# Fitting a minibinder to YoeB

The starting design is an 80-residue minibinder that lays its third and fourth helices against the putative mRNA interferase YoeB from Methylobacter sp.

Starting design: MTLEELEELLELIQELIESGDMEEVRRRLGEALSEIPDSIQAEYFKMFFEFVEEVDDPDDMRTELQIMAEMAKHFIAASQ

Target: MISFEQQGWEDYLFWQQTDKTKIKRINQLIRDIQRDPFDGIGKPEALRHGLTGLWSRRIDDEHRLIYSVNDKKIIIAQCRYHYGD

Binder helix 3 rests on a helical surface running from target Leu13 to Lys24. Helix 4 reaches target Trp9, Tyr12, Asn27, Arg31 and Gln34, along with a strand carrying Ile2 and Phe4.

All structures and outcomes here come from computation, not from experiment. Each round mutates the parent, meaning the best design so far, and mutations carry forward only where stated.

## The loop and its flanking helices

Problem 1. What happens when binder Val55, in the loop between helices 3 and 4, is mutated to Leu?

Solution. The variant is a far better predicted binder and becomes the parent. Val55 has no steady partner, whereas the longer leucine reaches target Arg31, whose side chain offers a hydrocarbon stretch beneath its charge. The pose also shifts, bringing binder Phe48 onto target Ile23, so the benefit may extend beyond the loop.

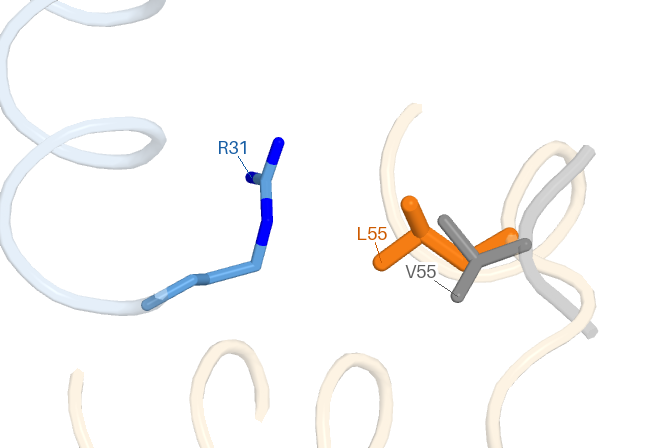
Val55 to Leu beside target Arg31, with the old binder laid onto the new pose, the old side chain gray, the new one orange and the target blue. In every panel, a dashed line is a polar contact in that particular model; the text counts only contacts that most of the models share.

Problem 2. How does the binder fare with Phe51 to Leu in helix 3 and Glu64 to Phe in helix 4?

Solution. It is a far poorer predicted binder. Leu51 still meets target Lys24 and adds Lys20. Phe64 lies against target Asn27 but cannot reproduce glutamate's hydrogen bond there or its salt bridge with Arg31. That loss is a plausible cause, though this round cannot separate the mutations.

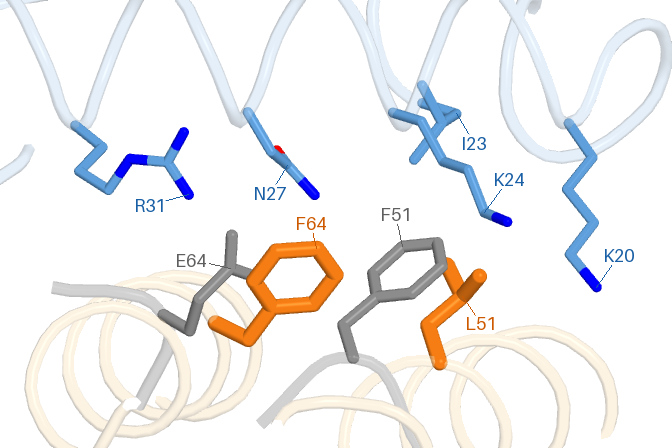
Phe51 to Leu and Glu64 to Phe, with target Lys20, Ile23, Lys24, Asn27 and Arg31.

Problem 3. What follows from Ile67 to Met in binder helix 4?

Solution. A poorer predicted binder results. Methionine keeps isoleucine's contacts with target Ile2, Tyr12 and Ile30 but trades Asn27 for Phe4, and the pose moves. The branched, less flexible isoleucine may seat the helix more precisely.

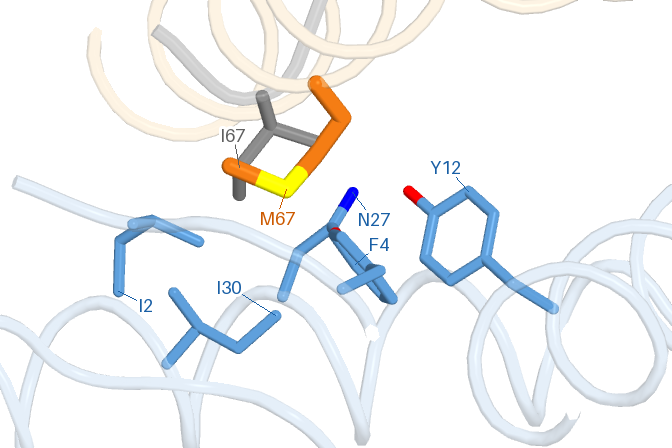
Ile67 to Met among target Ile2, Phe4, Tyr12, Asn27 and Ile30.

## The target's strand and nearby polar residues

Problem 4. Glu70 to Asp shortens an acidic side chain on binder helix 4. What is the effect?

Solution. This is a much poorer predicted binder. Glu70 lies along target Ser3 and Phe4 and hydrogen bonds to the Phe4 backbone. Asp70 bonds to the backbone of target Ile2 instead, and the binder shifts, suggesting that the shorter reach favors a less suitable pose in this parent.

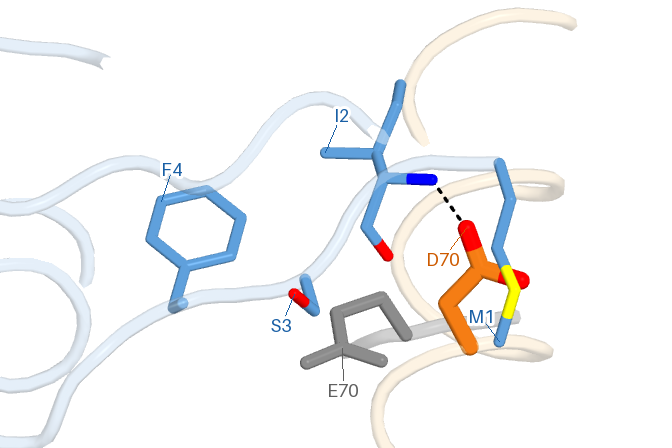
Glu70 to Asp beside target Met1, Ile2, Ser3 and Phe4.

Problem 5. What comes of pairing Gln66 to Tyr with Phe75 to Met, both on binder helix 4?

Solution. Together they make a far poorer predicted binder. Gln66's hydrogen bond to target Gln34 disappears, and tyrosine only grazes Met1 and Ile2. Phe75 rests on target Trp9 and Leu13, while methionine finds no lasting contact. Either loss could matter.

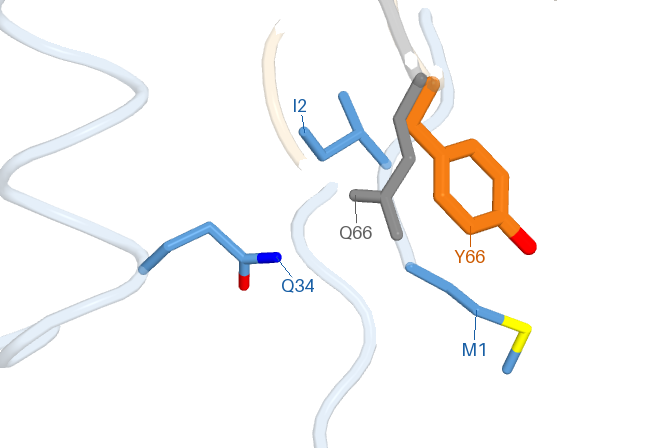
Gln66 to Tyr near target Met1, Ile2 and Gln34.

Problem 6. What does binder Glu64 to Phe do alone?

Solution. It too gives a far poorer predicted binder. The ring sits against target Asn27, Ile30 and Arg31 in a shifted pose, without the hydrogen bond or salt bridge. Nonpolar contact apparently cannot replace those interactions, and this mutation could by itself account for round 2.

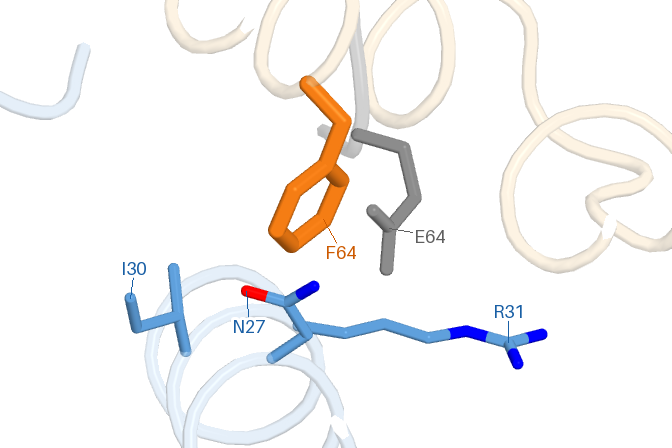
Glu64 to Phe with target Asn27, Ile30 and Arg31.

Problem 7. How do Tyr44 to Ile in helix 3 and Glu70 to Tyr in helix 4 affect the binder?

Solution. The result is a much poorer predicted binder. The contacts do not explain why: Ile44 still touches target Gln16, and Tyr70 preserves glutamate's strand contacts, including the backbone hydrogen bond, while adding target Trp9.

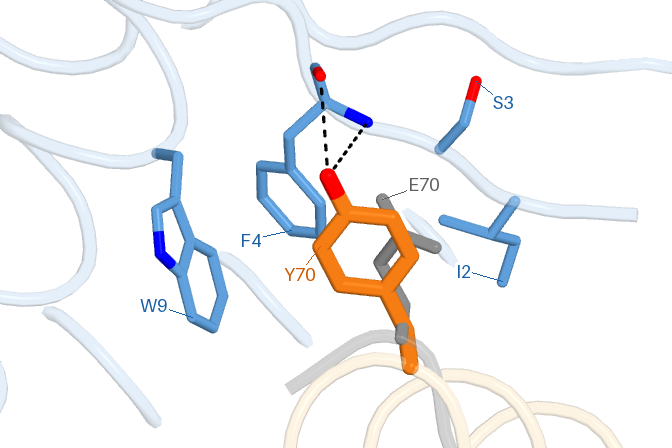
Glu70 to Tyr with target Ile2, Ser3, Phe4 and Trp9.

Problem 8. Suppose the binder takes Phe51 to Tyr and Gln66 to Met. How does it compare?

Solution. It is a far poorer predicted binder than the parent. Tyr51 scarcely reaches target Lys24, on which phenylalanine rests. Met66 exchanges the hydrogen bond to target Gln34 for packing against Ile2 and Gln34. The pose shifts as well, and this round alone cannot assign the cost to either mutation.

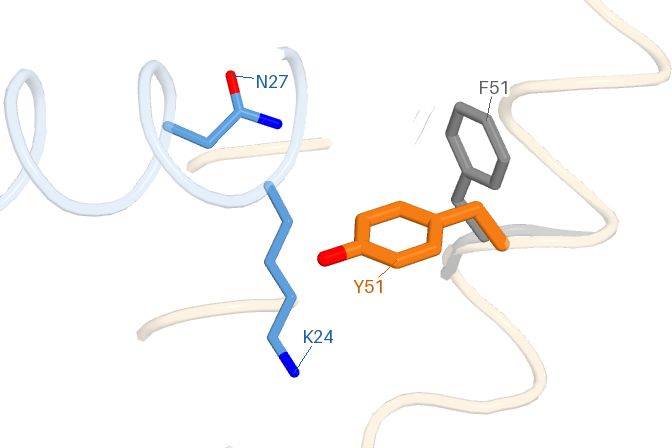
Phe51 to Tyr near target Lys24 and Asn27, with the old binder laid onto the new pose.

## Around target Asn27 and Arg31

Problem 9. What results from Phe48 to His in binder helix 3 together with Glu64 to Asp in helix 4?

Solution. The pair yields a better predicted binder, and both mutations carry forward. Histidine keeps phenylalanine's contact with target Tyr12, gives up Ile23, and hydrogen bonds to Gln16 and Asn27. Asp64 lets go of target Asn27 but retains the Arg31 salt bridge. The mutations may be complementary, with a polar ring taking over the bond that the shorter acid leaves, but neither is tested alone.

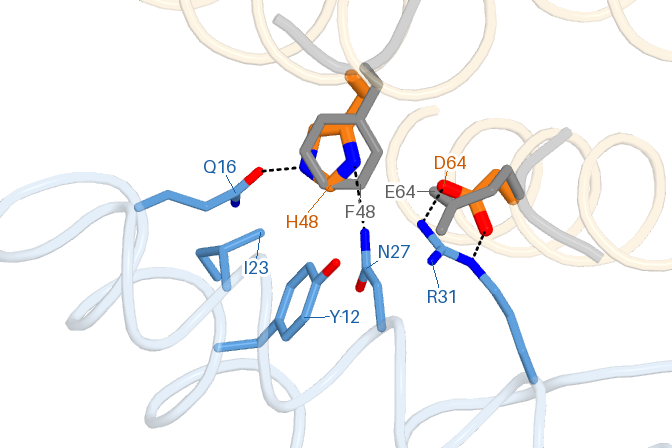
Phe48 to His and Glu64 to Asp, with target Tyr12, Gln16, Ile23, Asn27 and Arg31.

Problem 10. Leu55 to Glu puts a charge in the binder's loop. What changes?

Solution. Predicted binding is about the same, so leucine stays. Glutamate also leans on target Arg31 and adds a salt bridge. The cost of drawing charges out of water may offset that gain, and either residue offers the reach that valine lacks.

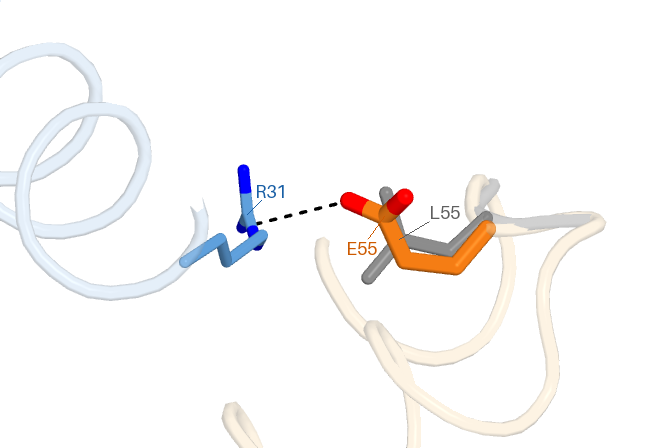
Leu55 to Glu beside target Arg31.

Problem 11. How does the binder respond to Ile67 to Phe?

Solution. It becomes a far poorer predicted binder. The ring retains target Ile2, Asn27 and Ile30 but loses Phe4 and Tyr12, and binder Glu70 loses its hydrogen bond to the strand. Extra bulk here probably disturbs the fit of neighboring residues.

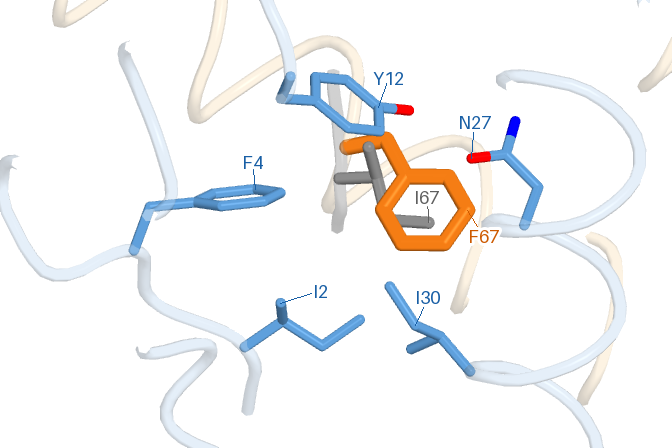
Ile67 to Phe among target Ile2, Phe4, Tyr12, Asn27 and Ile30.

## Around target Phe4 and Trp9

Problem 12. What is the effect of Met47 to Thr in binder helix 3, combined with Glu70 to Arg?

Solution. This combination is a much poorer predicted binder. Met47 lies against target Lys20 and Ile23, while the shorter threonine holds neither. Arg70 leaves target Ser3 and Phe4 for Trp9, abandoning the backbone hydrogen bond. Both helices lose contacts, so both mutations may contribute.

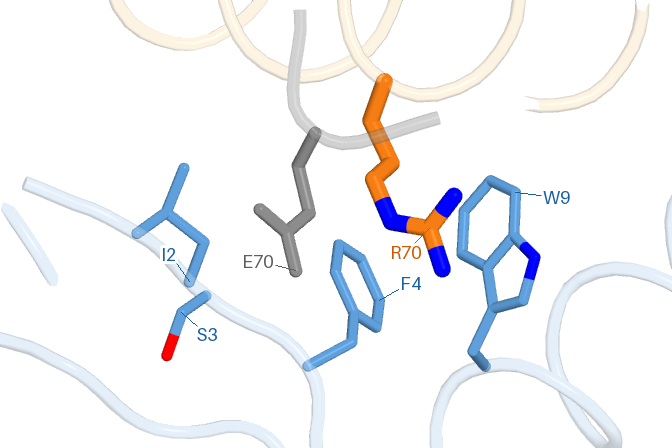
Glu70 to Arg with target Ile2, Ser3, Phe4 and Trp9.

Problem 13. What does binder Glu70 to Asp do in the present parent?

Solution. The variant is a comparable predicted binder, and Glu70 is retained. Aspartate now preserves the contacts with target Ser3 and Phe4, backbone bond included. The contrast with round 4 suggests that tolerance for a shorter acid depends on the rest of the interface, which now includes binder His48 and Asp64.

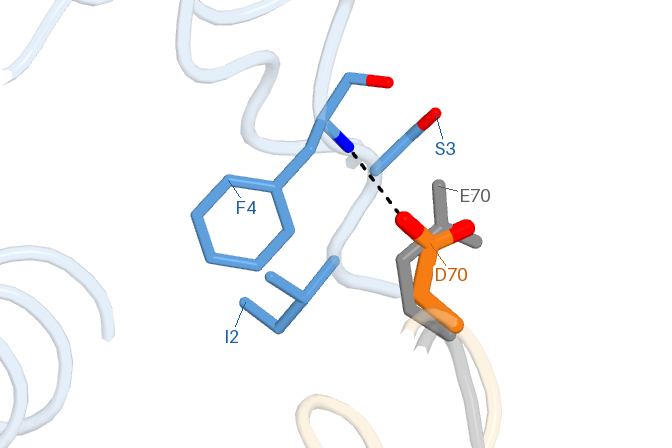
Glu70 to Asp beside target Ile2, Ser3 and Phe4.

Problem 14. Near the end of binder helix 4, what follows from Phe75 to Val?

Solution. Valine makes a poorer predicted binder. Phenylalanine covers target Trp9 and Leu13, whereas valine merely brushes Trp9. Since methionine also loses this patch in round 5, a broad aromatic face seems to suit it.

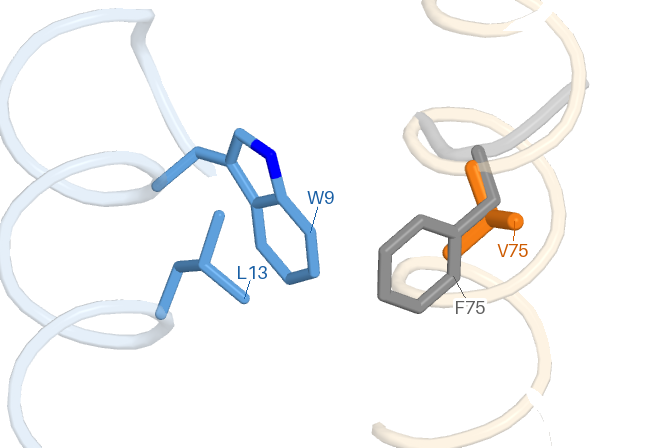
Phe75 to Val with target Trp9 and Leu13.

## Target Ile2, Ile30 and Gln34, and the binder's periphery

Problem 15. How does Ile67 to Tyr affect the binder?

Solution. The variant is a far poorer predicted binder. No reliable pose emerges, so its contacts cannot be read. A large ring with a hydroxyl plausibly fits badly into isoleucine's mostly nonpolar site, consistent with the result for phenylalanine.

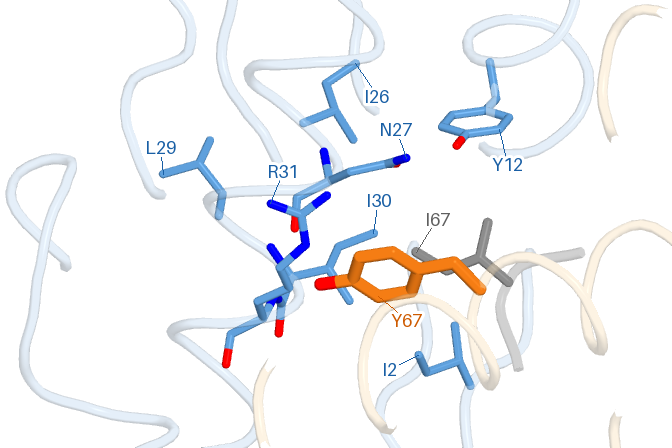
Ile67 to Tyr, laid onto the earlier design's pose, near target Ile2, Tyr12, Asn27, Ile30 and Arg31.

Problem 16. What happens with Phe51 to Glu in binder helix 3 and Thr63 to Leu in helix 4?

Solution. A much poorer predicted binder emerges. Glu51 still meets target Lys24, and Leu63 keeps target Ile30 and Arg31 while exchanging Gln34 for Ile2. Elsewhere, binder His48 loses its bond to target Asn27, and binder Leu55 leaves target Arg31. These indirect losses may explain the result, though either mutation could cause them.

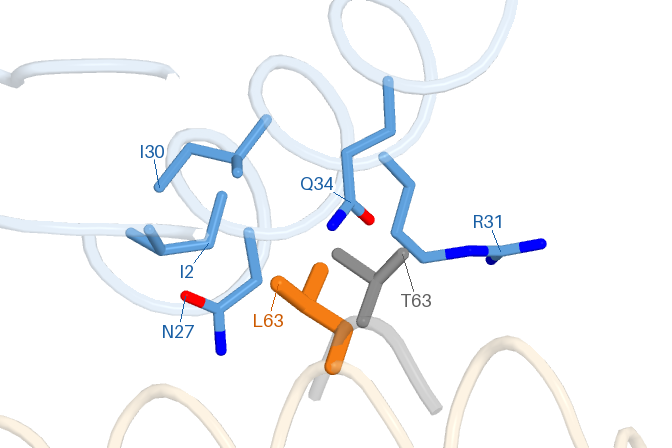
Thr63 to Leu with target Ile2, Asn27, Ile30, Arg31 and Gln34.

Problem 17. What does binder Gln66 to Met do on its own?

Solution. It gives a better predicted binder, which becomes the parent. The hydrogen bond to target Gln34 goes, but contact with target Ile2 remains, and nonpolar methionine probably suits that neighbor better. Binder Phe51 also gains target Ile23, and binder Glu54 forms a salt bridge with target Lys24. This casts suspicion on Tyr51 in round 8, although the parent there is different.

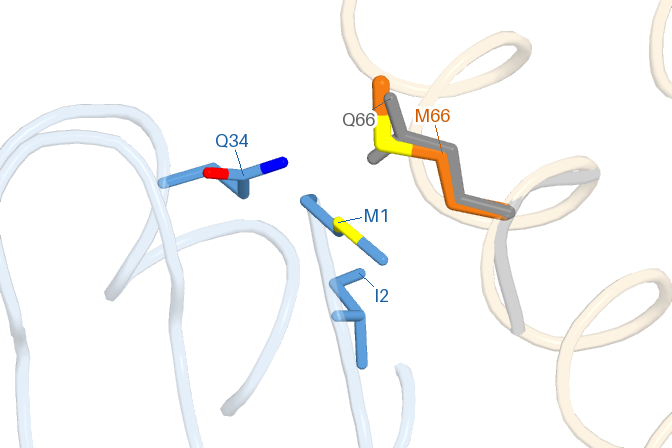
Gln66 to Met near target Met1, Ile2 and Gln34.

Problem 18. How does the design fare with Thr63 to Asn and Glu70 to Lys, both on binder helix 4?

Solution. It is a far poorer predicted binder, and its placement on the target is uncertain. In the parent, Thr63 nestles against target Ile30, Arg31 and Gln34, while Glu70 holds the strand. Asparagine lacks threonine's methyl group and lysine's charged tip cannot accept a hydrogen bond, so either might be responsible.

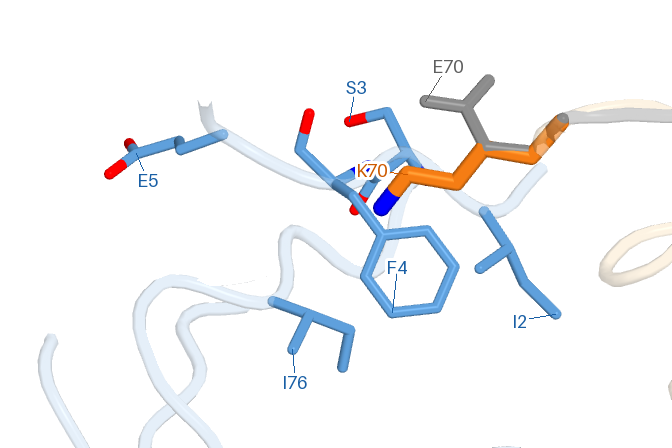
Glu70 to Lys, laid onto the earlier design's pose, near target Ile2, Ser3, Phe4 and Glu5.

Problem 19. What is the effect of Glu4 to Gln in binder helix 1?

Solution. Predicted binding is essentially unchanged, and the parent stands. Neither side chain makes lasting contact with the target, which probably explains why removing the charge matters so little.

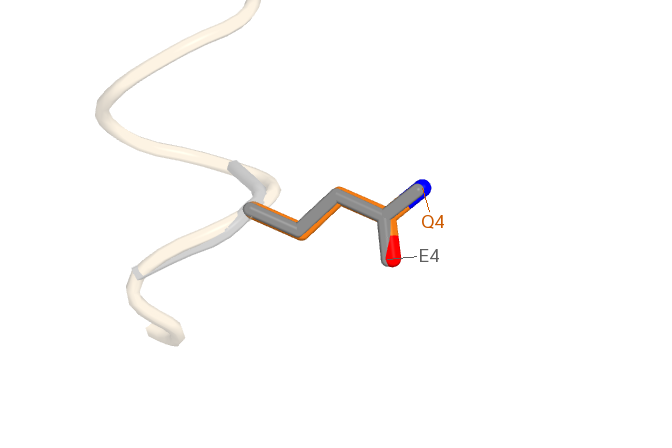
Glu4 to Gln, with no target residue close enough to be drawn.

## What the YoeB surface asks of a binder

The best design comes from round 17 and carries Phe48 to His, Val55 to Leu, Glu64 to Asp and Gln66 to Met. It is a far better predicted binder than the start, with a confidently modelled interface.

Final design: MTLEELEELLELIQELIESGDMEEVRRRLGEALSEIPDSIQAEYFKMHFEFVEELDDPDDMRTDLMIMAEMAKHFIAASQ

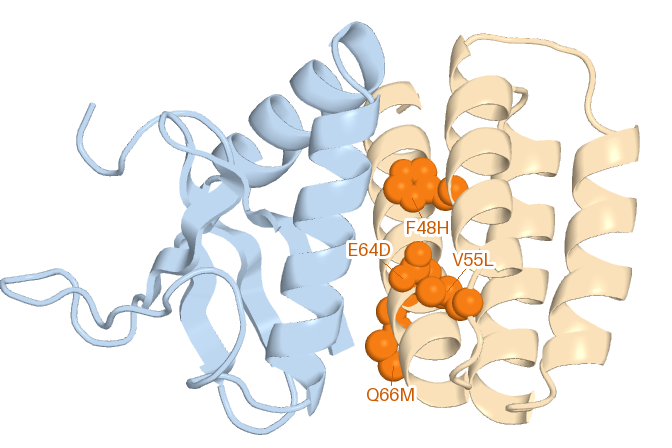
The whole final complex, with the target pale blue, the binder pale orange and the side chains that differ from the start as orange spheres.

The predictions favor nonpolar side chains matched in shape to their sites: isoleucine at binder position 67 against target Tyr12 and Ile30, methionine at 66 against target Ile2, and phenylalanine at 75 over target Trp9 and Leu13. Loop position 55 does best with enough length to reach target Arg31, which leucine and glutamate both provide.

They also favor partners for the target's polar groups. Binder His48 bonds to target Gln16 and Asn27, an acid at 64 pairs with target Arg31, and an acid at 70 holds the backbone of target Phe4. Glutamate is the safer choice at 70, since aspartate matches it in only one of the parents tested.

The predictions argue against methionine or aromatic rings at binder position 67, phenylalanine at 64 and valine at 75. Binder Tyr44, Met47, Phe51 and Thr63 are reasonable to keep, with less certainty, because their replacements appear only alongside other mutations.